Interviewer: The target is a lipocalin family protein from a Flavobacteriaceae bacterium: MRKFSYLLVVLFSFFMLSCSRDEDNKTNVPAQPQQLDNVVGNWALVEMRMKGNITVGGGSPTPIDMQVPLTSCEKKTITTFLPDGTGSTEVWAAASGTCDKLKEGNITYTFDKNTRVLIMTLGSETSRSIVRKLTNTEMETEENVVSQEVGGVTFTGTVYSKVKKF

The starting minibinder is: QRSRNRNFASAFFLEIIAAFMKKMREAREKLRKRNGGNDDGDAISELKFALKKAMESLEEDGDDFKELADVIIKLVLKQ

A model of the two together, with the target as the first chain:
């Protein structure tokens, strides 16, 4: 009985009395908490970073960790989430030398407010990302991809995106 | 079996890399033809320099395109 009570007192003192300078050195500072429980809104792409490996053909992997250059064309990219689990997306880019809409369509989505997992489906393609920041004006996501291939170029790693509500 | 998540917006970046890689291979072949069918390190260095200059001339902001040029050059040198 007394030893058990002593253990509770020690644990209590640790949490209550050691909050000063040790709290500054401890890493138990939570990540910036998400502010909202839904992703409903219209969102425009403003930033993208890619960290991982690029492979061309059967060649060896090349590490990258870079901001992806976005022109005014790529920043026309928008995604809309409606309250009923539906929405739409348009993807714009200047990859061919002119500003073109590369992809568009209706999406379905789910967002789990506890795990912060956002799943979007466009046709037969699925995106699964984690919403790291969600405020009235901004959303930041990260998505792990394995062997995303376009034109003989393959990426494996993490895509970090920042979108702004409009 | 293998779940392939696809980031919808980043596909354009892989298209840009693929397009530059294609142009670099084409330019390298033209240089080889002018050099009597030979492809040597001096031709590759000339091509690398031209790519960096071309990407710098497209920059509105500068730094992101410089990183892209460095990535493209690394990818070309592995060929």
């Amino acid at each position: 009985m007394r030893k058990f009570s002593y253990l509770l007192v020690v644990l209590f003192s640790f949490f209550m009395l050691s909050c000063s300078r040790d709290e500054d050195n401890k890493t138990n500072v939570p990540a910036q908490p998400q502010q909202l429980d839904n992703v409903v809104g219209n969102w425009a792409l403003v930033e993208m970073r890619m960290k991982g490996n690029i492979t061309v053909g059967g060649g060896s992997p090349t590490p990258i960790d870079m901001q992806v250059p976005l022109t005014s064309c790529e920043k026309k990219t928008i995604t809309t989430f409606l309250p009923d689990g539906t929405g739409s997306t348009e993807v714009w880019a200047a990859a061919s030398g002119t500003c073109d809409k590369l992809k568009e369509g209706n999406i379905t989505y789910t967002f789990d407010k506890n795990t912060r997992v956002l799943i979007m489906t466009l046709g037969s393609e699925t995106s699964r990302s984690i919403v790291r920041k969600l405020t009235n004006t901004e959303m930041e996501t990260e998505e792990n991809v394995v062997s995303q291939e376009v034109g003989g170029v393959t990426f494996t790693g993490t895509v970090y995106s920042k979108v702004k509500k409009f | 079996q293998r779940s392939r998540n696809r980031n919808f917006a980043s596909a354009f970046f892989l298209e840009i890399i693929a397009a530059f890689m294609k142009k670099m291979r084409e330019a390298r072949e033209k240089l080889r033809k002018r050099n009597g069918g030979n492809d040597d390190g001096d031709a590759i260095s000339e091509l690398k320099f031209a790519l960096k200059k071309a990407m710098e001339s497209l920059e509105e902001d500068g730094d992101d395109f410089k990183e892209l040029a460095d990535v493209i050059i690394k990818l070309v040198l592995k060929q």

Designer: All structures and outcomes here are computed, not measured in experiments.

Interviewer: The first mutant changes binder Asn5 to Lys and Leu14 to Phe. Asn5 hydrogen-bonds to the backbone of target Asn144, while Leu14, in helix 1, meets target Gln148, Val150, Val153 and Phe155.

Designer: Predicted binding is far weaker. Lys5 loses the hydrogen bond, and Phe14 trades target Val153 for Met50. Either could be responsible.

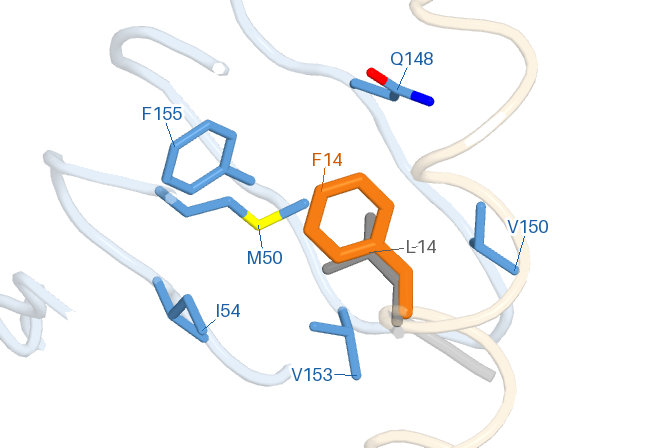
Leu14 to Phe near target Met50, Val150 and Phe155, with the old side chain gray, the new one orange and target residues blue. In every panel, a dashed line is a polar contact in that particular model; the discussion ignores those that don't recur across predictions.

Interviewer: What about Phe8 to Pro with Ile17 to Ala? Phe8, in the opening loop, lies against target Met120, Leu122 and Glu125 through Ser127. Ile17 touches target Val153.

Designer: Computed binding drops sharply, and no reliable pose emerges. Both edits remove hydrophobic surface, which may be why.

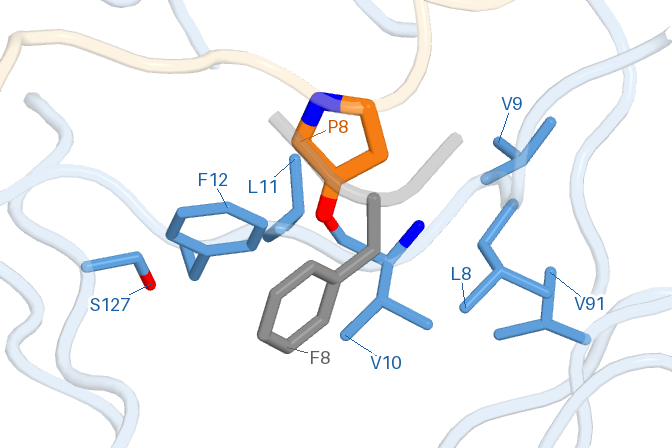
Phe8 to Pro, with target Val91 and Ser127.

Interviewer: Next come Arg6 to Tyr, Leu14 to Glu, Glu15 to Leu and Glu67 to Ile. Arg6 forms a salt bridge with target Glu125 and a backbone hydrogen bond with Thr126. Leu14 and Glu15 share target Val150, and Glu67 meets target Met66.

Designer: Predicted affinity is much lower, and the binder's placement is uncertain. Putting a charge into Leu14's greasy site is one plausible cost.

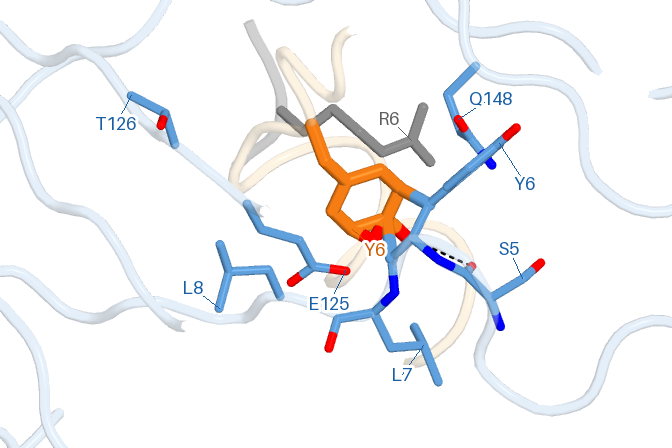
Arg6 to Tyr, with target Glu125 and Thr126.

Interviewer: And Arg2 to Val, Phe8 to Ile, Leu14 to Ile and Glu67 to Leu? Arg2 has no lasting partner, while the rest hold the contacts just described.

Designer: This is predicted to bind far worse. Ile14 and Leu67 keep their partners, but the pose moves, Ile8 meets target Val91 instead, and binder Arg6 loses its Thr126 bond. The loop's grip may depend on the ring.

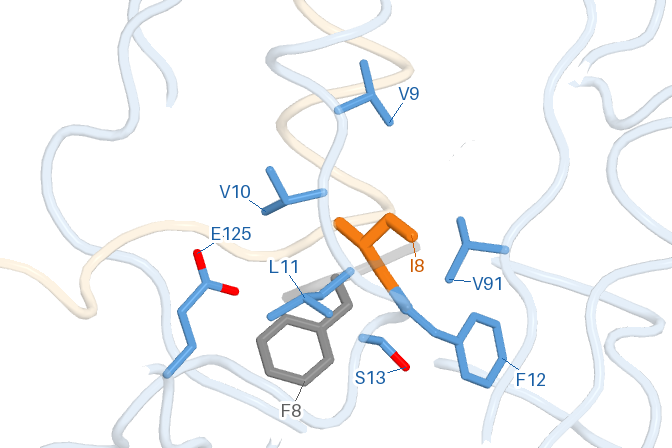
Phe8 to Ile, with target Val91 and Glu125.

Interviewer: Suppose we make Arg2 to Tyr, Phe8 to Arg, Ser10 to Phe and Glu67 to Thr. Ser10 touches target Met48, Met50 and Val159 and hydrogen-bonds to Gln148.

Designer: Computed binding goes down. Phe10 reaches target Val145, but Arg8 leaves the old patch and binder Arg6 loses its salt bridge as the pose shifts. The loop's losses may outweigh any added packing.

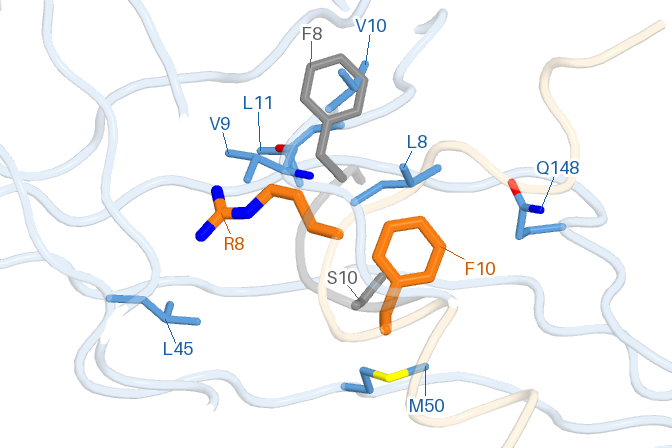
Phe8 to Arg and Ser10 to Phe, with target Leu8, Met50 and Gln148.

Interviewer: How about Arg6 to Leu, Phe8 to Val, Phe65 to Tyr and Leu68 to Val? Beyond the two loop contacts, Phe65 rests on target Pro69, and Leu68 grazes target Met66 and Pro69.

Designer: The set is expected to hurt. Tyr65 and Val68 both touch target Pro69, but Leu6 cannot form a salt bridge and Val8 moves away. Binder Phe12 loses target Met48, Val68 and Leu70, suggesting the disturbance reaches helix 1.

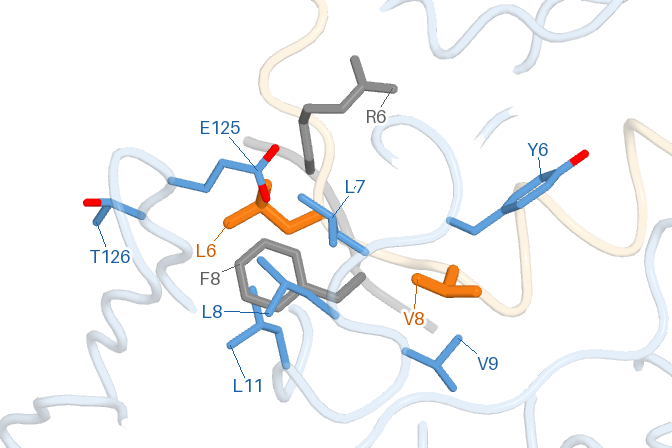
Arg6 to Leu and Phe8 to Val, with target Val9, Leu11 and Glu125.

Interviewer: Take Arg2 to Asn, Arg4 to Pro, Arg6 to Ser and Ser10 to Leu. Arg4 only brushes target Thr126 and Val146, while Arg6 and Ser10 bond to target Glu125 and Gln148, respectively.

Designer: Predicted binding is much weaker. Leu10 adds target Val145 and Phe155, but the binder shifts, and Ser6 bonds to target Glu143 in place of binder Asn7. The rearranged loop may be the problem.

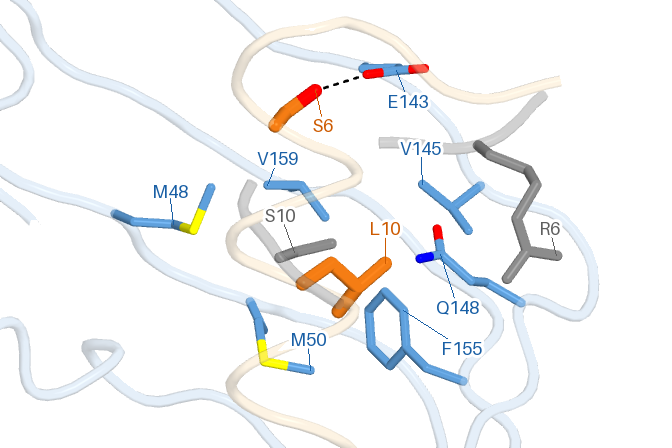
Arg6 to Ser and Ser10 to Leu near target Met50, Glu143 and Phe155, with the old binder overlaid on the new pose.

Interviewer: What of Leu14 to Phe with Glu15 to Gln, both at residues touching target Val150?

Designer: Predicted affinity falls steeply, with no dependable pose. Both Phe14 mutants fare badly, so the ring may be too bulky, though it never appears alone.

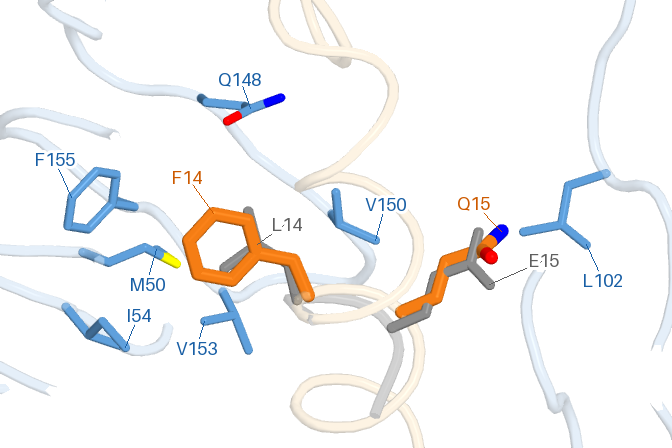
Leu14 to Phe and Glu15 to Gln, with target Val150, Val153 and Phe155.

Interviewer: Now Ser3 to Asp, Ala9 to Leu, Ser10 to Leu and Val71 to Leu. Ser3 is free, Ala9 skims target Leu45, Met48 and Val91, Ser10 sits by target Met50, and Val71, in helix 3, meets target Ile64.

Designer: Computed binding goes up, making this the incumbent. Leu9 now presses against those three residues, Leu10 contacts target Met50, Val145, Gln148, Phe155 and Val159, and Leu71 keeps Ile64. Filling hydrophobic space probably helps, though no edit is isolated.

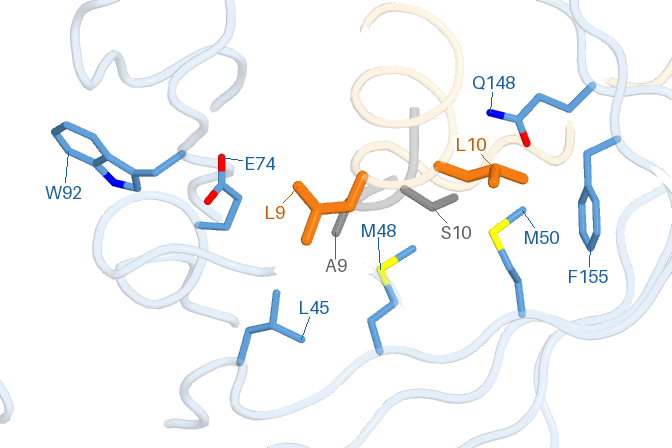
Ser10 to Leu and Ala9 to Leu, with target Leu45, Met48, Met50 and Phe155.

Interviewer: On that incumbent, consider Gln1 to Met, Ala54 to Asp, Glu60 to Lys and Leu71 to Asn. Only Leu71 has a steady partner, target Ile64.

Designer: Predicted binding is weaker. Lys60 reaches target Thr71, but Asn71 hardly meets Ile64. A polar amide probably suits that nonpolar spot poorly.

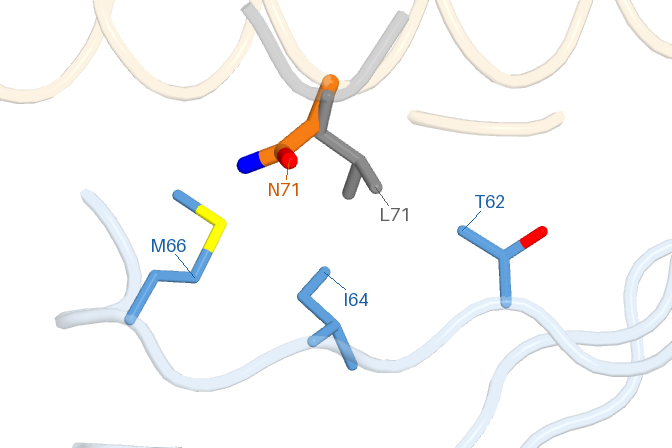
Leu71 to Asn, with target Thr62, Ile64 and Met66.

Interviewer: Then Phe8 to Met, Ala11 to Val, Ile17 to Glu and Ala19 to Val? Phe8 contacts target Leu122 and Glu125, Ala11 grazes target Gln148 and Val150, Ile17 meets target Val153, and Ala19 is free.

Designer: They are expected to hurt badly, and no convincing pose forms. Losing the ring or placing a charge beside target Val153 could each contribute.

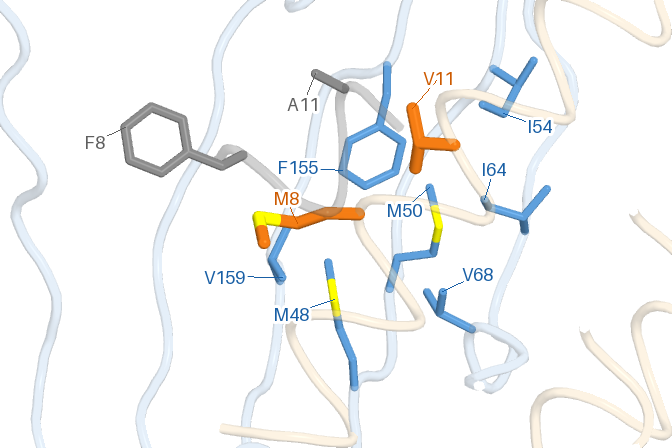
Phe8 to Met and Ala11 to Val, overlaid on the earlier pose, with target Met48, Met50 and Phe155.

Interviewer: And Ala11 to Ser with Ile16 to Arg? Ala11 has those light contacts, and Ile16 has no steady partner in the incumbent.

Designer: Predicted affinity is higher, and both edits carry forward. Ser11 remains marginal, while Arg16 forms a salt bridge with target Glu74 and a hydrogen bond to the Pro69 backbone. That pairing is the likelier explanation.

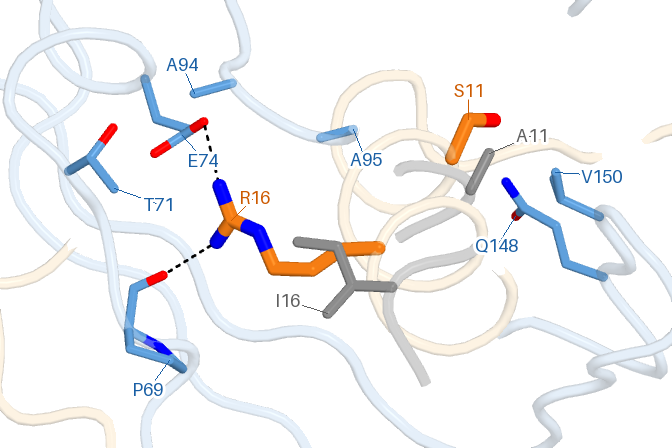
Ile16 to Arg and Ala11 to Ser, with target Pro69, Glu74 and Gln148.

Interviewer: Next are Asn7 to Gln, Arg16 to Phe, Asp63 to Ile and Phe65 to Trp. Asn7 bonds to target Glu143 and Arg16 to Glu74. Loop residue Asp63 bonds to target Gln67, Leu70 and Lys75, and Phe65 touches target Pro69 and Thr71.

Designer: This mutant is predicted to bind worse. Trp65 keeps its partners, but all those polar bonds disappear, and Phe16 rests on target Ala95. The lost charge pairs may matter.

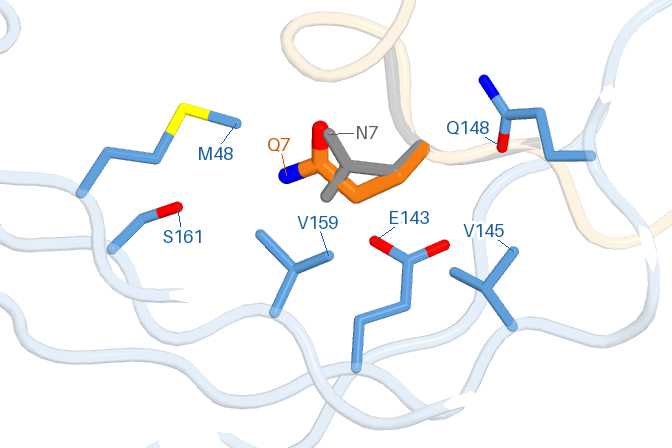
Asn7 to Gln, with target Glu143, Val145 and Val159.

Interviewer: What about Arg6 to Phe, Met21 to Arg, Phe65 to Asn and Glu67 to Val? Their partners include target Glu125, Val56, Pro69 and Met66, respectively.

Designer: Computed binding falls a long way, leaving no trustworthy pose. Two hydrophobic contacts turn polar and Arg6 is gone, so the cause is unclear.

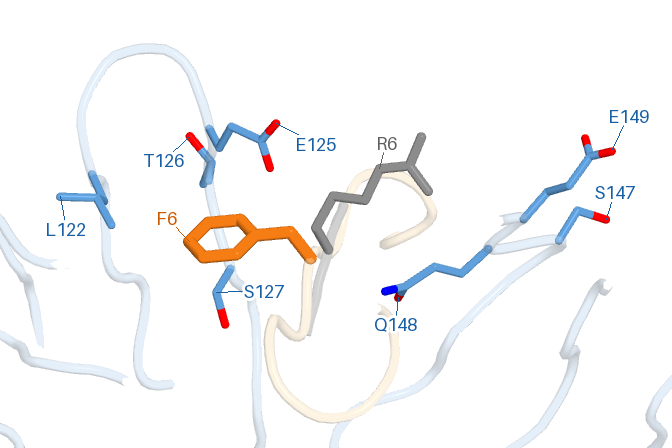
Arg6 to Phe, with target Glu125, Thr126 and Gln148.

Interviewer: Try Arg4 to Pro with Arg6 to Ala. Arg4 brushes target Thr126, while Arg6 bonds to that backbone and lies against target Glu125 and Gln148.

Designer: Predicted affinity is lower. The pose shifts, Pro4 meets target Ser127, Ala6 makes little contact, and binder Phe8 loses target Met120 and Leu122. Arg6 may help position the loop, although proline could also distort it.

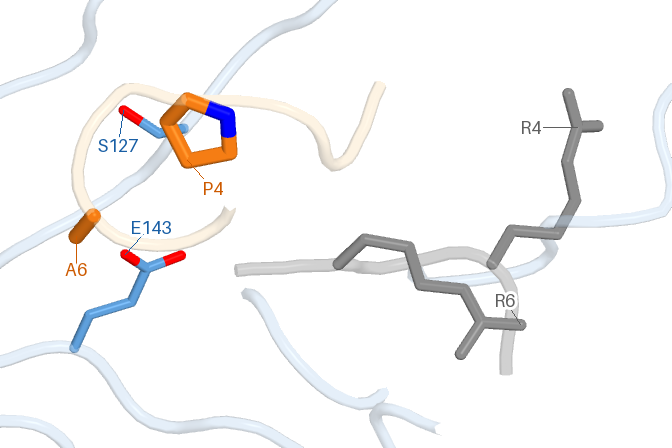
Arg6 to Ala and Arg4 to Pro near target Ser127 and Glu143, with the old binder overlaid on the new pose.

Interviewer: And Asn7 to Leu with Asp63 to Val? The old residues bond to target Glu143 and Lys75, respectively, among others.

Designer: Predicted binding is about the same, so the incumbent stays. Leu7 disengages, while Val63 keeps only its packing against target Pro69 and Leu70. The polar bonds may be dispensable, or new helix 1 contacts in the shifted pose may compensate.

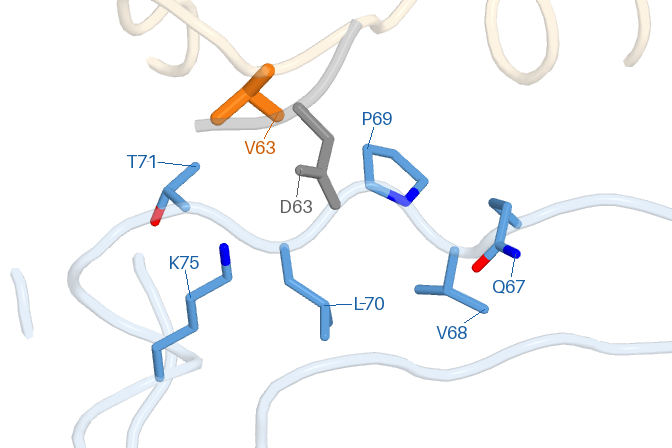
Asp63 to Val, with target Pro69, Leu70 and Lys75.

Interviewer: How about Glu15 to Asp with Asp63 to Ala? Glu15 touches target Ala95 and Val150, and Asp63 has its polar network.

Designer: Computed binding is essentially unchanged, and neither edit is kept. Asp15 retains target Val150, while Ala63 only grazes target Leu70. Asp63's bonds seem to add little, perhaps because water competes for them.

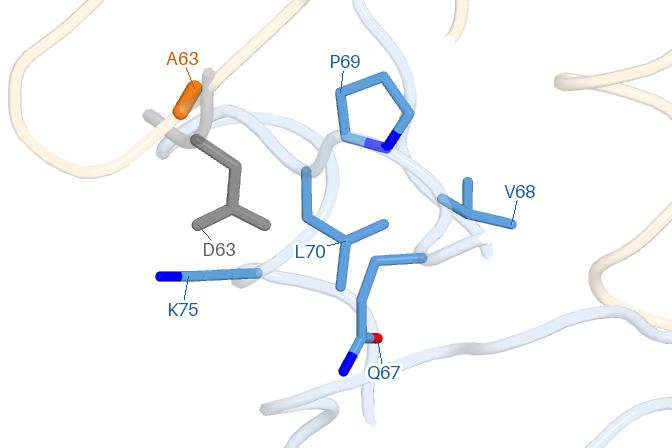
Asp63 to Ala, with target Gln67, Leu70 and Lys75.

Interviewer: Consider Asn7 to Val, Phe8 to Tyr, Glu15 to Asp and Leu71 to Phe. Their partners include target Glu143, Leu122, Val150 and Ile64, respectively.

Designer: The combination is expected to hurt. Phe71 reaches more of the target, but Tyr8 leaves target Met120 and Leu122 and hydrogen-bonds to Glu125, while binder Arg6 loses its Thr126 bond. Even an added hydroxyl may unsettle the loop.

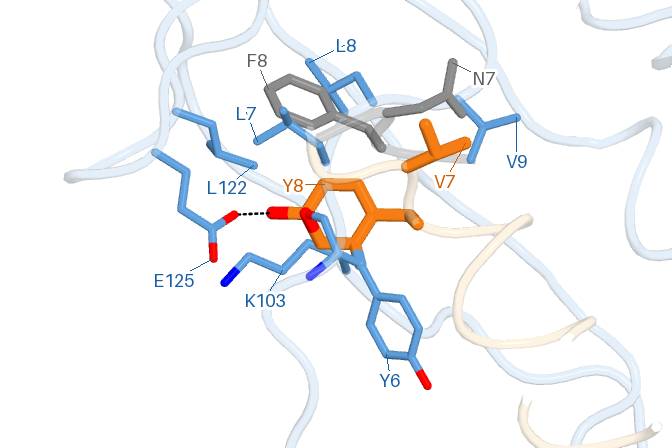
Phe8 to Tyr and Asn7 to Val, with target Lys103, Leu122 and Glu125.

Interviewer: Which design is best overall?

Designer: The one carrying Ser3 to Asp, Ala9 to Leu, Ser10 to Leu, Ala11 to Ser, Ile16 to Arg and Val71 to Leu. It is predicted to bind far better than the start, with a confidently modelled interface: QRDRNRNFLLSFFLERIAAFMKKMREAREKLRKRNGGNDDGDAISELKFALKKAMESLEEDGDDFKELADLIIKLVLKQ

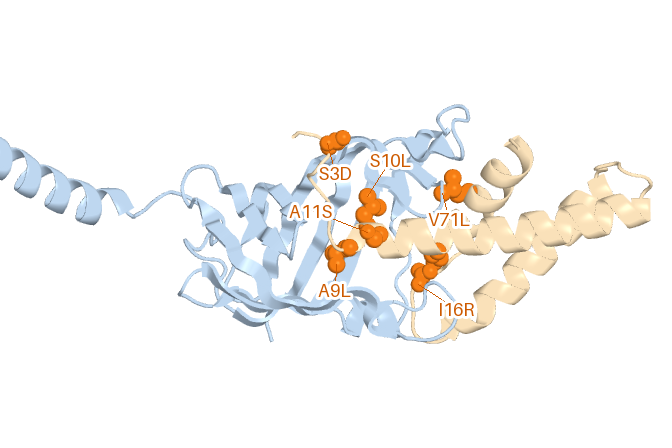
The final complex, with the target pale blue, the binder pale orange and changed side chains as orange spheres.

Interviewer: What does this target want from a binder?

Designer: The predictions favor a hydrophobic helix 1, with Leu9, Leu10, Phe12, Phe13 and Leu14 covering the target around Met48, Met50, Val68 and Phe155, and Ile17 on target Val153. They favor binder Arg16 opposite target Glu74, and binder Leu71 and Leu75 against target Ile64 and Ile54. In the opening loop they favor Arg6 and Phe8, since every mutant replacing either is predicted to bind worse. Binder positions 7, 15 and 63 look more tolerant.

Most edits come in groups, so single assignments remain inferences. Still, the predictions argue against disturbing that loop, putting a ring at binder position 14, or placing polar side chains at 14, 17 or 71.